Designing a nanobody against ribosomal protein bS6

How can a binder cover a surface that is both greasy and charged? The target, small ribosomal subunit protein bS6 from the Microgenomates group, presents strands and loops where aliphatic and aromatic side chains lie beside acids and bases. Burying the nonpolar groups is favorable, but burying the polar ones is costly unless they find partners.

Target sequence: MRDYELTLVISPDLGSEETKTLLTKIKKIVEEPKGKVTKTNEWGRKDLAYPIAKKQVGYFVLLEINLPEDQPKEIERKLKLEEGILRFLLVKAEKPASAKVKANKGGENVSQVFK

Starting nanobody (VHH): EVQLVESGGGLVQPGGSLRLSCAASGFTVNDYRMAWFRQAPGKEREGVSGIFAFFGLIYYADSVKGRFTISSDNAKNTVYLQMNSLRPEDTAVYYCARRSRSLFDFPSEEGVFYWGKGTLVTVSS

Modelled complex:
């Protein structure tokens, strides 16, 4: 079992009810191989710098998920069959160390750099 | 391990141009939200530009729109900031950052997981 982040670009042509139905279906796809959706972040509509599936706008959703390590490719295969998903990216999640949550190295003391 | 190395900073006259580079290792830049931040003396660090290349998402702070261009090169695993029409107000240390994918709007440092060491840009006569 490992943590992943699944970013989805959902067609802007879907209404809110259709989007919820699609997200429920995606959750079931994740849960079928004993995965879990641990968090859903809806970023909403975003303008695209280049078209995706001839759309100039996409509805962005990020799912934090937990999957068996041998399942990501099968999940991706199933997601490719969904017409409402214009694009997706499934990558391994990273967690910052406790010290990194407050500030990362390289950004701590700008005033010292100038003086 | 994740590393971000900025380069291309220097001294330039007002109206001049510089191109900053952020060479990344340990991950593929196009698959993550990448950003440039800057911090001038005595000021808080602020977001300058961001790119999520896989999804075609690009952002600019209002103060740099039309003058700065962010891009990425997947073959070199590098993010660029082309800075044109530079002003004294652009003087700062510029930082490359990799942001959390679970967020959200561009200007916030809250979602930054990794910072580069920074590169100094000085715009002065």
């Amino acid at each position: 079992m490992r943590d992943y982040e699944l970013t989805l670009v959902i067609s802007p042509d879907l209404g809110s009810e259709e989007t919820k139905t699609l997200l429920t279906k995606i959750k079931k796809i994740v849960e079928e191989p004993k995965g879990k959706v641990t968090k859903t972040n809806e970023w909403g509509r975003k303008d695209l710098a280049y078209p995706i599936a001839k759309k100039q706008v996409g509805y962005f959703v990020l799912l934090e998920i937990n999957l068996p390590e041998d399942q990501p490719k099968e999940i991706e295969r199933k997601l490719k069959l969904e017409e409402g998903i214009l694009r997706f990216l499934l990558v391994k999640a990273e967690k910052p160390a406790s010290a990194k949550v407050k500030a990362n190295k390289g950004g701590e003391n700008v005033s010292q750099v100038f003086k | 391990e994740v590393q971000l190395v900025e380069s291309g900073g220097g001294l330039v006259q007002p109206g001049g141009s510089l191109r900053l580079s952020c060479a990344a290792s340990g991950f593929t830049v196009n698959d993550y939200r990448m950003a440039w931040f800057r911090q001038a003396p005595g000021k808080e660090r602020e977001g300058v530009s961001g790119i999520f290349a896989f999804f075609g998402l690009i952002y600019y702070a209002d103060s740099v729109k039309g003058r700065f261009t962010i891009s990425s090169d997947n073959a070199k695993n590098t993010v660029y900031l082309q800075m044109n029409s530079l002003r004294p107000e652009d003087t700062a240390v510029y930082y490359c950052a990799r942001r959390s994918r679970s967020l959200f709007d561009f200007p916030s440092e809250e979602g930054v997981f990794y910072w580069g060491k920074g590169t100094l840009v000085t715009v002065s006569s």

Every structure and outcome here is computed, and none is measured. Numbering runs sequentially along each chain rather than following an antibody scheme. Mutations are always in the binder, and target residues are identified as such. Each trial modifies the reference, the best design so far, and its mutations carry forward only if it becomes the new reference.

1. Problem: In CDR3, S102 grazes target N41, W43, L62 and E64, and F104 grazes W43. What do S102G and F104P do? Solution: The variant ties with the reference in silico. P104 rests against W43, while G102 only skims target E5 and L62. One light set of contacts seems to replace another.

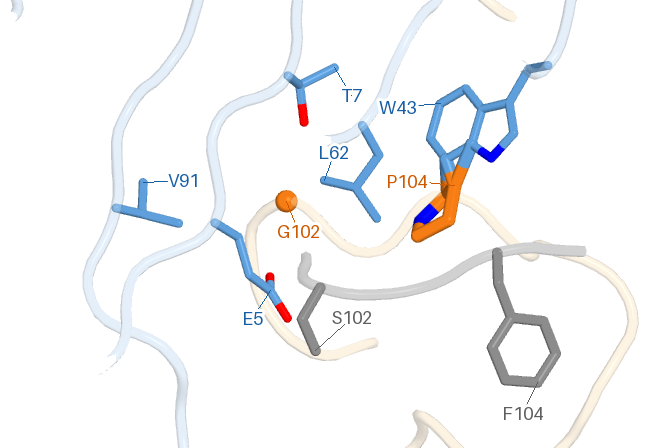
S102G and F104P near target E5, W43 and L62, with the old binder laid onto the new pose, old side chains in gray, new ones in orange and target residues in blue. These views use one predicted model apiece and draw its polar contacts as dashes; only those that persist from model to model count as bonds in the text.

2. Problem: CDR2's F55 nestles among target T7, V9, F60, R87, F88 and L89. In CDR3, R101 touches target V91, and Y114 brushes target E94 and K100. How do F55W, R101Y and Y114Q fare? Solution: They underperform badly in silico, with no reliable binding pose. Tryptophan may be too bulky for the pocket, though no mutation is isolated.

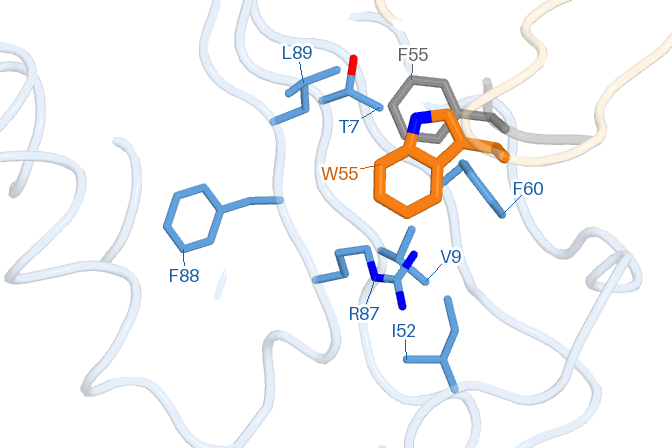
F55W with target T7, V9, F60, R87, F88 and L89.

3. Problem: In CDR1, D31 skims target L89 and Y32 has no steady partner, while CDR3's R98 forms a salt bridge with target E94. What follows from D31L, Y32F and R98D? Solution: The score hardly moves. L31 settles against L89 and F32 against target V91, but D98 loses the bridge. Either new packing offsets that loss, or neither matters much.

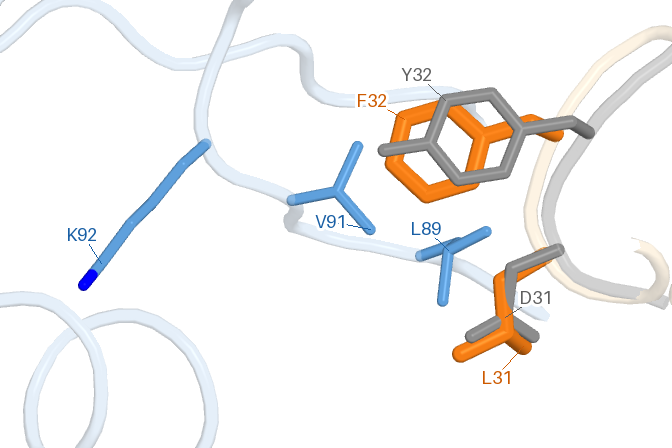
D31L and Y32F beside target L89, V91 and K92.

4. Problem: G56 in CDR2 makes backbone hydrogen bonds to target A49 and Y50, and Y114 lightly touches target E94 and K100. What about G56R with Y114I? Solution: The pair is level with the reference in silico. R56 keeps the A49 bond and lies against target Y50 and I52, but approaches the like-charged target R87. The binder moves, backbone bonds to Y50 disappear and I114 loses contact, plausibly cancelling the added packing.

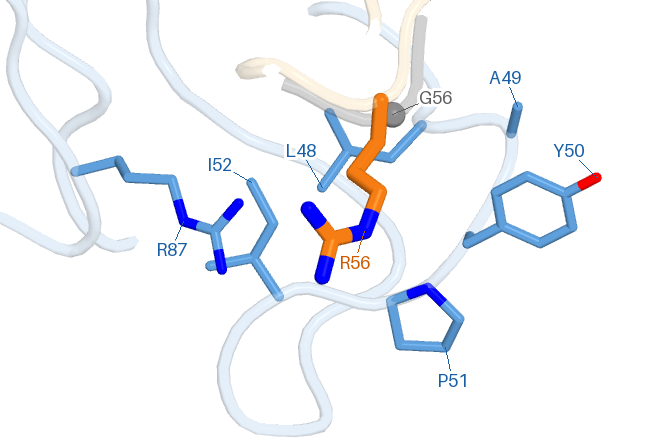
G56R near target A49, Y50, I52 and R87.

5. Problem: S102 makes only glancing contact with target N41, W43, L62 and E64. What does S102R do alone? Solution: It outperforms in silico and becomes the reference. In an adjusted pose, R102 lies against target E5, L62 and E64 and forms salt bridges with both glutamates. Fuller packing probably helps, perhaps aided by the complementary charge.

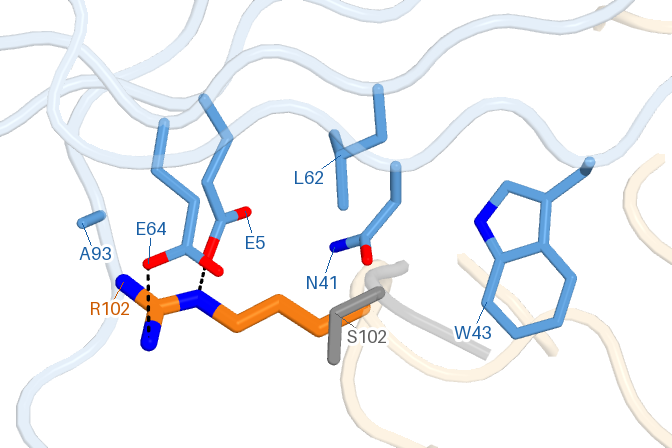
S102R with target E5, W43, L62 and E64.

6. Problem: F55 fills its pocket, G56 bonds to the backbone of target A49, and F104 now leans on target W43 and F60. How do F55L, G56P and F104M compare? Solution: The result is far inferior by the score, and no dependable pose emerges. Proline has no backbone NH to donate, and the other mutations remove aromatic rings. Any of these could be responsible.

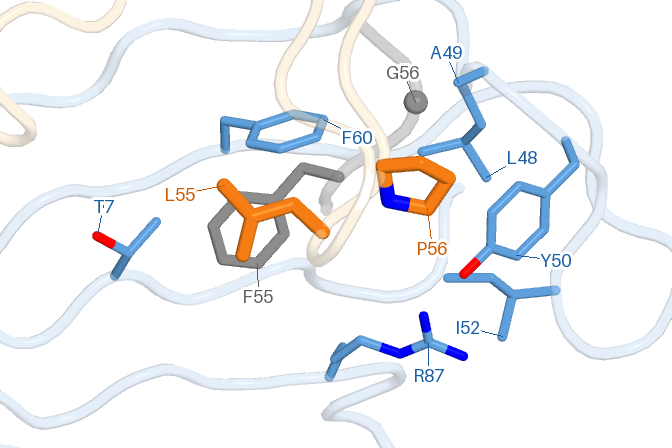
F55L and G56P near target T7, A49, Y50, F60 and R87.

7. Problem: CDR2's I58 rests on target A49, F104 on target W43 and F60, and Y114 grazes target K100. What happens with I58T, F104I and Y114P? Solution: This variant underperforms in silico. The binder repositions, T58 only brushes A49, I104 retains just W43, P114 loses contact, and F113 leaves target E94. Thinner packing at several places is the likely cost.

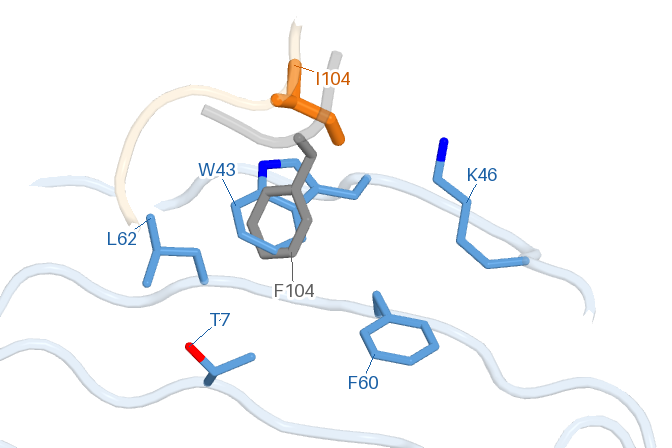
F104I with target W43, K46, F60 and L62.

8. Problem: R98 pairs with target E94, and R102 with target E5 and E64. What comes of R98Y and R102N? Solution: By the score, the design is inferior. In a shifted pose, Y98 merely skims E94, while N102 touches target L62 and hydrogen-bonds to E64 but loses E5. Since trial 3 tolerates losing R98, the short, polar asparagine is the likelier cause, though it is not tested alone.

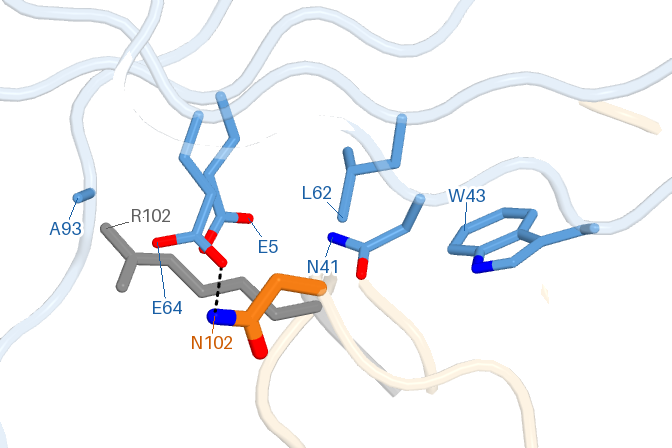
R102N near target E5, L62 and E64.

9. Problem: D31 grazes target L89, and F113 in CDR3 contacts target E94. CDR2's F54 lies against target R87 and L89, with backbone bonds to target Y50 and R87. What do D31Q, F54A and F113A yield? Solution: They underperform by a wide margin in silico. The binder moves and Q31 meets L89, but A54 keeps only the R87 bond and A113 just brushes target E94 and A97. Removing two large side chains probably uncovers too much surface.

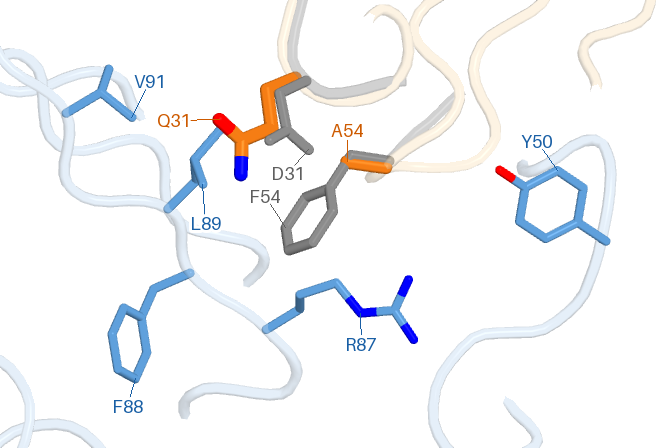
F54A and D31Q beside target Y50, R87 and L89.

10. Problem: L103 in CDR3 has no steady target contact. Does L103E matter? Solution: The score is essentially unchanged. E103 also finds no partner, suggesting that this position lies outside the interface.

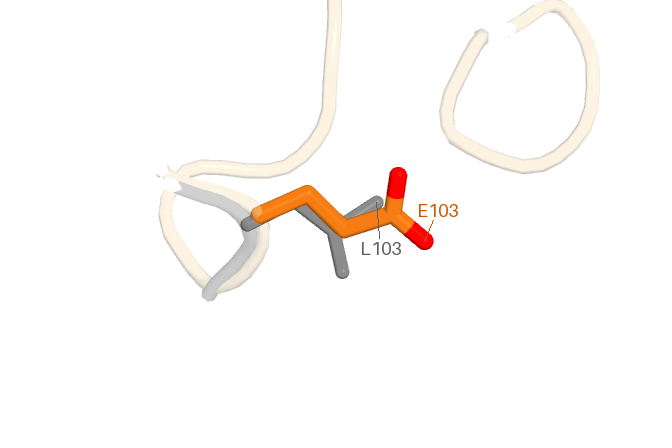
L103E, with no target residue close enough to draw.

11. Problem: F55 occupies its pocket, its neighbor L57 touches target K46 and F60, and CDR3's S100 skims target E94. How do F55Y, L57Y and S100P perform? Solution: The combination is much inferior by the score and gives no trustworthy pose. Crowding in CDR2 or a constrained CDR3 backbone could be responsible, but there are no contacts to settle it.

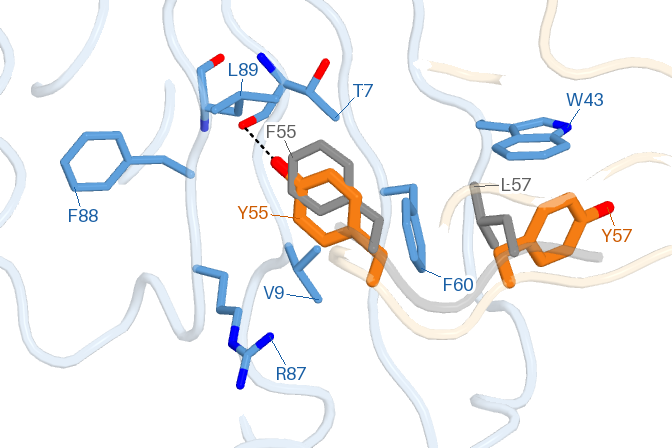
F55Y and L57Y near target T7, V9, W43, F60 and R87.

12. Problem: F52 in CDR2 leans on target L89. What is the effect of F52I? Solution: This single mutation underperforms severely in silico. The binder's I52 has no steady contact, and as the pose changes, F55 loses target F88 and R102 loses its packing against target E64. A broad ring here probably helps seat the surrounding interface.

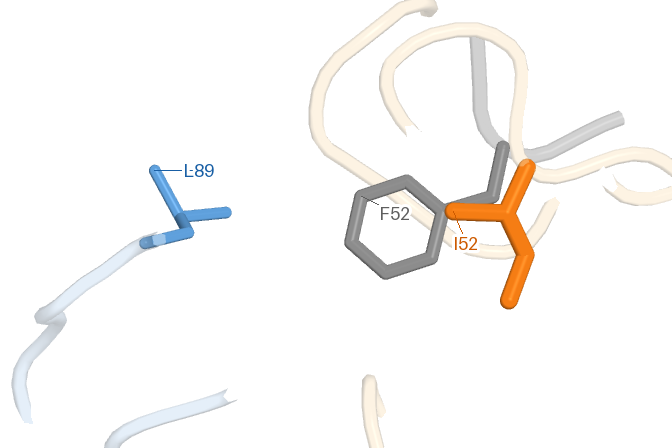
F52I beside target L89.

13. Problem: F52 touches target L89, and F54 lies against target R87 and L89. What do F52W and F54R bring? Solution: The pair is superior by the score and becomes the reference. The binder resettles, with W52 reaching target T7 and W43. R54 keeps L89 and the backbone bond to R87, and adds a hydrogen bond to the backbone of target F88. Wider aromatic coverage and the new bond may both contribute.

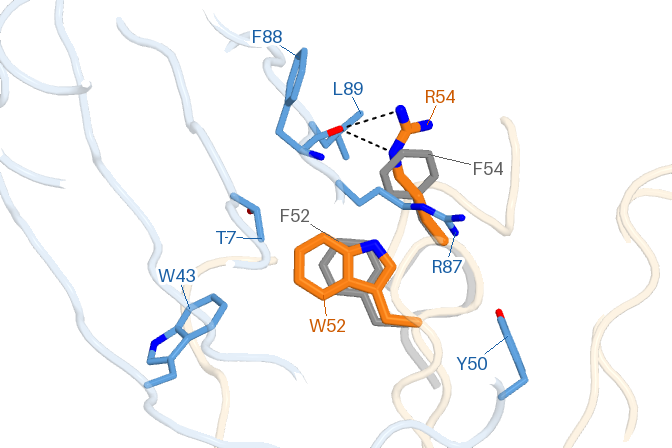
F52W and F54R with target T7, W43, R87, F88 and L89.

14. Problem: D31 now rests on target L89, while G56 bonds to the backbone of target A49. How do D31N and G56A fare? Solution: Together they outperform in silico, giving a new reference. N31 stays on L89, and A56 keeps the A49 bond while touching target L48, Y50 and I52, although R102 loses packing against target E64. The methyl plausibly fills a small hollow, and removing an acid beside L89 may also help.

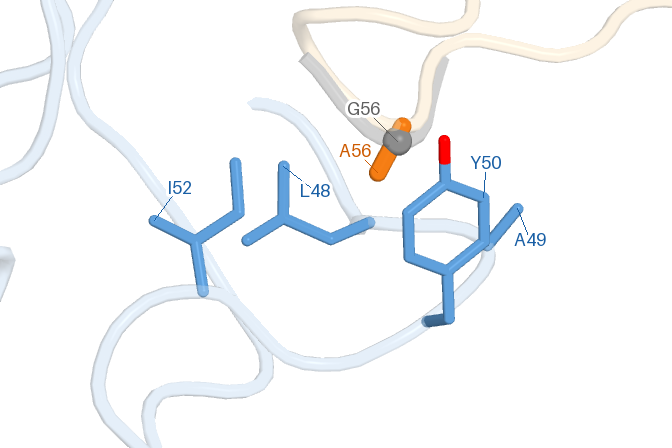
G56A among target L48, A49, Y50 and I52.

15. Problem: R33 in CDR1 and P107 in CDR3 lack steady contacts. R101 now forms salt bridges with target E5 and E94 and bonds to the backbone of target K92. What results from R33K, R101L and P107L? Solution: The design is superior by the score and takes over as the reference. K33 and L107 remain without partners, and L101 only grazes target E5, W43, L62 and V91. In the altered pose, Y114 hydrogen-bonds to E94 and R102 regains packing against target E64, while Y32 leaves E94 and R102 leaves L62. These contacts do not clearly explain the gain.

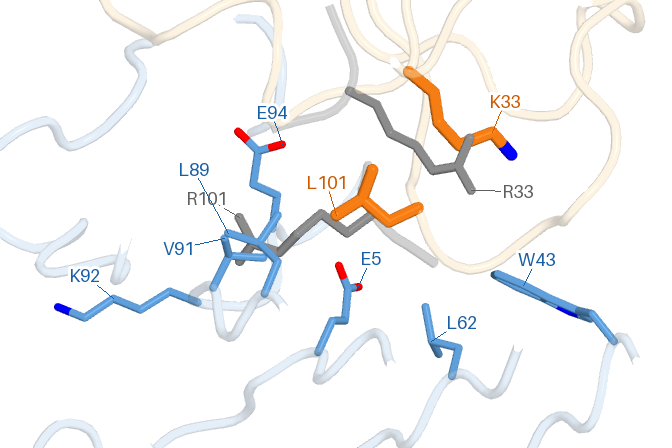
R101L and R33K near target E5, W43, V91 and E94.

16. Problem: R54 engages target R87, F88 and L89, A56 touches target L48, Y50 and I52, and CDR3's R99 has no steady partner. What about R54Y, A56G and R99L? Solution: The variant matches the reference in silico. Y54 preserves both hydrogen bonds and adds packing against R87, while L99 makes no contact. G56 keeps only its bond to target A49, and W52 loses target W43, so gains and losses may balance.

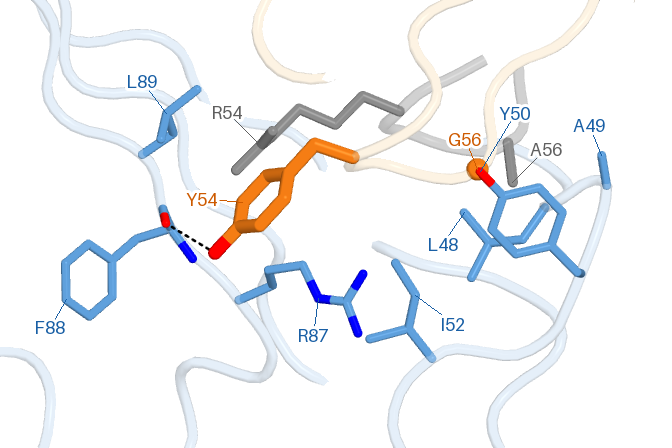
R54Y and A56G with target A49, Y50, R87, F88 and L89.

17. Problem: CDR1's G26 has no steady contact, F55 sits in its pocket, and F113 covers target E94, P96 and A99. What do G26R, F55Y and F113L do? Solution: The score stays about level. R26 finds no partner and L113 keeps only A99. Y55 retains most pocket contacts and hydrogen-bonds to target T7 and the backbone of target L89. Tyrosine thus appears to fit, so trial 11 probably reflects its other mutations or the earlier reference.

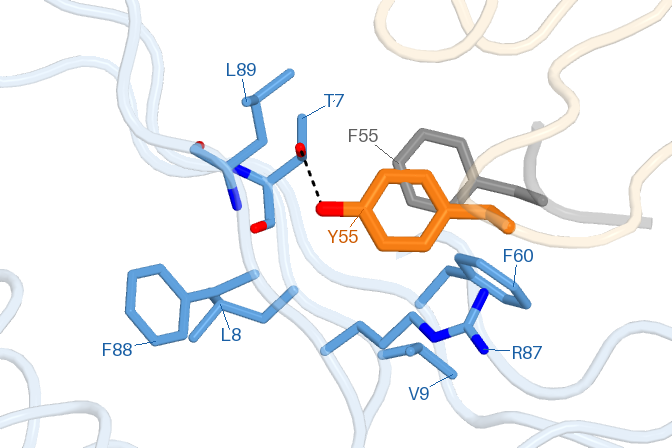
F55Y among target T7, V9, F60, R87, F88 and L89.

18. Problem: R54 bonds to target R87 and F88, R102 bridges target E5 and E64, and F113 lies across target E94, P96 and A99. How do R54L, R102L and F113W compare? Solution: They are comparable to the reference by the score. L54 loses the F88 bond but lies against target R87 and L89, L102 covers target E5, L62 and E64, and W113 retains E94 and A99. Packing can apparently substitute for these arginines' polar interactions.

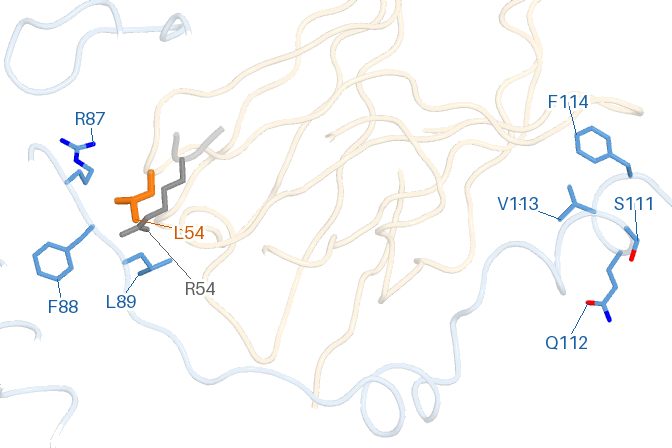
R54L beside target R87, F88 and L89.

19. Problem: I58 rests on target A49, while Y114 hydrogen-bonds to target E94 and touches target A99. What follows from I58S and Y114I? Solution: The pair underperforms in silico. S58 only skims A49, and I114 loses both partners. Either loss could matter: trial 7 also makes position 58 smaller and more polar, and Y114 has more to lose than in trial 4.

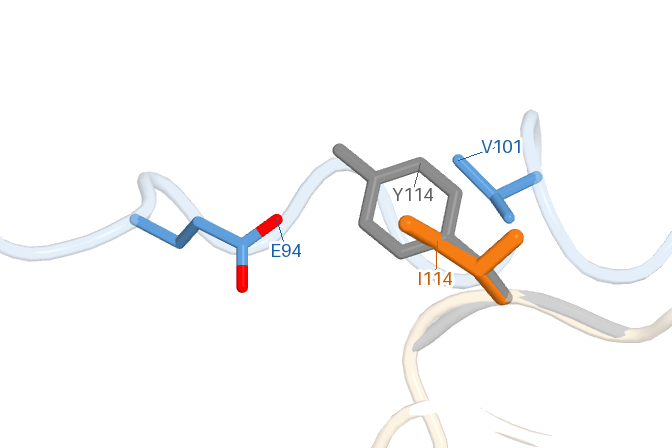
Y114I near target E94 and V101, with the old binder laid onto the new pose.

The best design overall comes from trial 15 and carries D31N, R33K, F52W, F54R, G56A, R101L, S102R and P107L. It is far superior to the start by the score, with a confidently predicted interface.

Final sequence: EVQLVESGGGLVQPGGSLRLSCAASGFTVNNYKMAWFRQAPGKEREGVSGIWARFALIYYADSVKGRFTISSDNAKNTVYLQMNSLRPEDTAVYYCARRSLRLFDFLSEEGVFYWGKGTLVTVSS

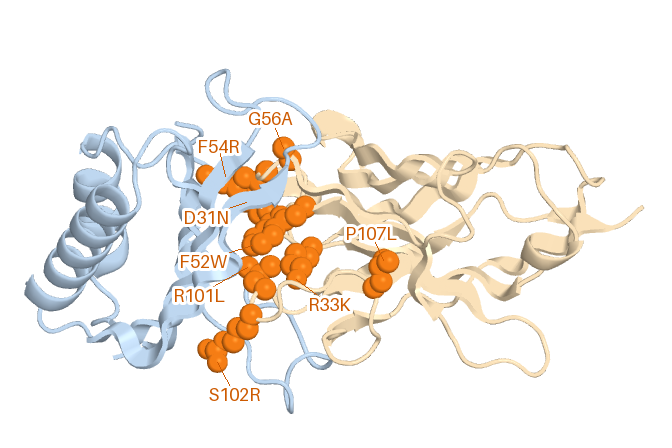
The final complex, with the target in pale blue, the binder in pale orange and side chains that differ from the start as orange spheres.

What does this target want from a binder? The predictions favor an interface centered on CDR2: a large aromatic at 52, phenylalanine or tyrosine at 55 in the pocket around target V9 and F60, and a substantial side chain at 54 against target L89. They favor a residue at 56 that preserves the backbone bond to target A49, with alanine adding packing, and isoleucine at 58. In CDR3, they favor arginine or leucine at 102 across target E5 and E64, phenylalanine at 104 against target W43, a bulky residue at 113, and tyrosine at 114 bonded to target E94.

The clearest thing to avoid is isoleucine at 52. On evidence from combined mutations only, the predictions also disfavor tryptophan or leucine at 55, proline at 56, alanine at 54 and 113, small polar residues at 58, and asparagine at 102. Overall, well-fitted packing appears to matter more than any one salt bridge.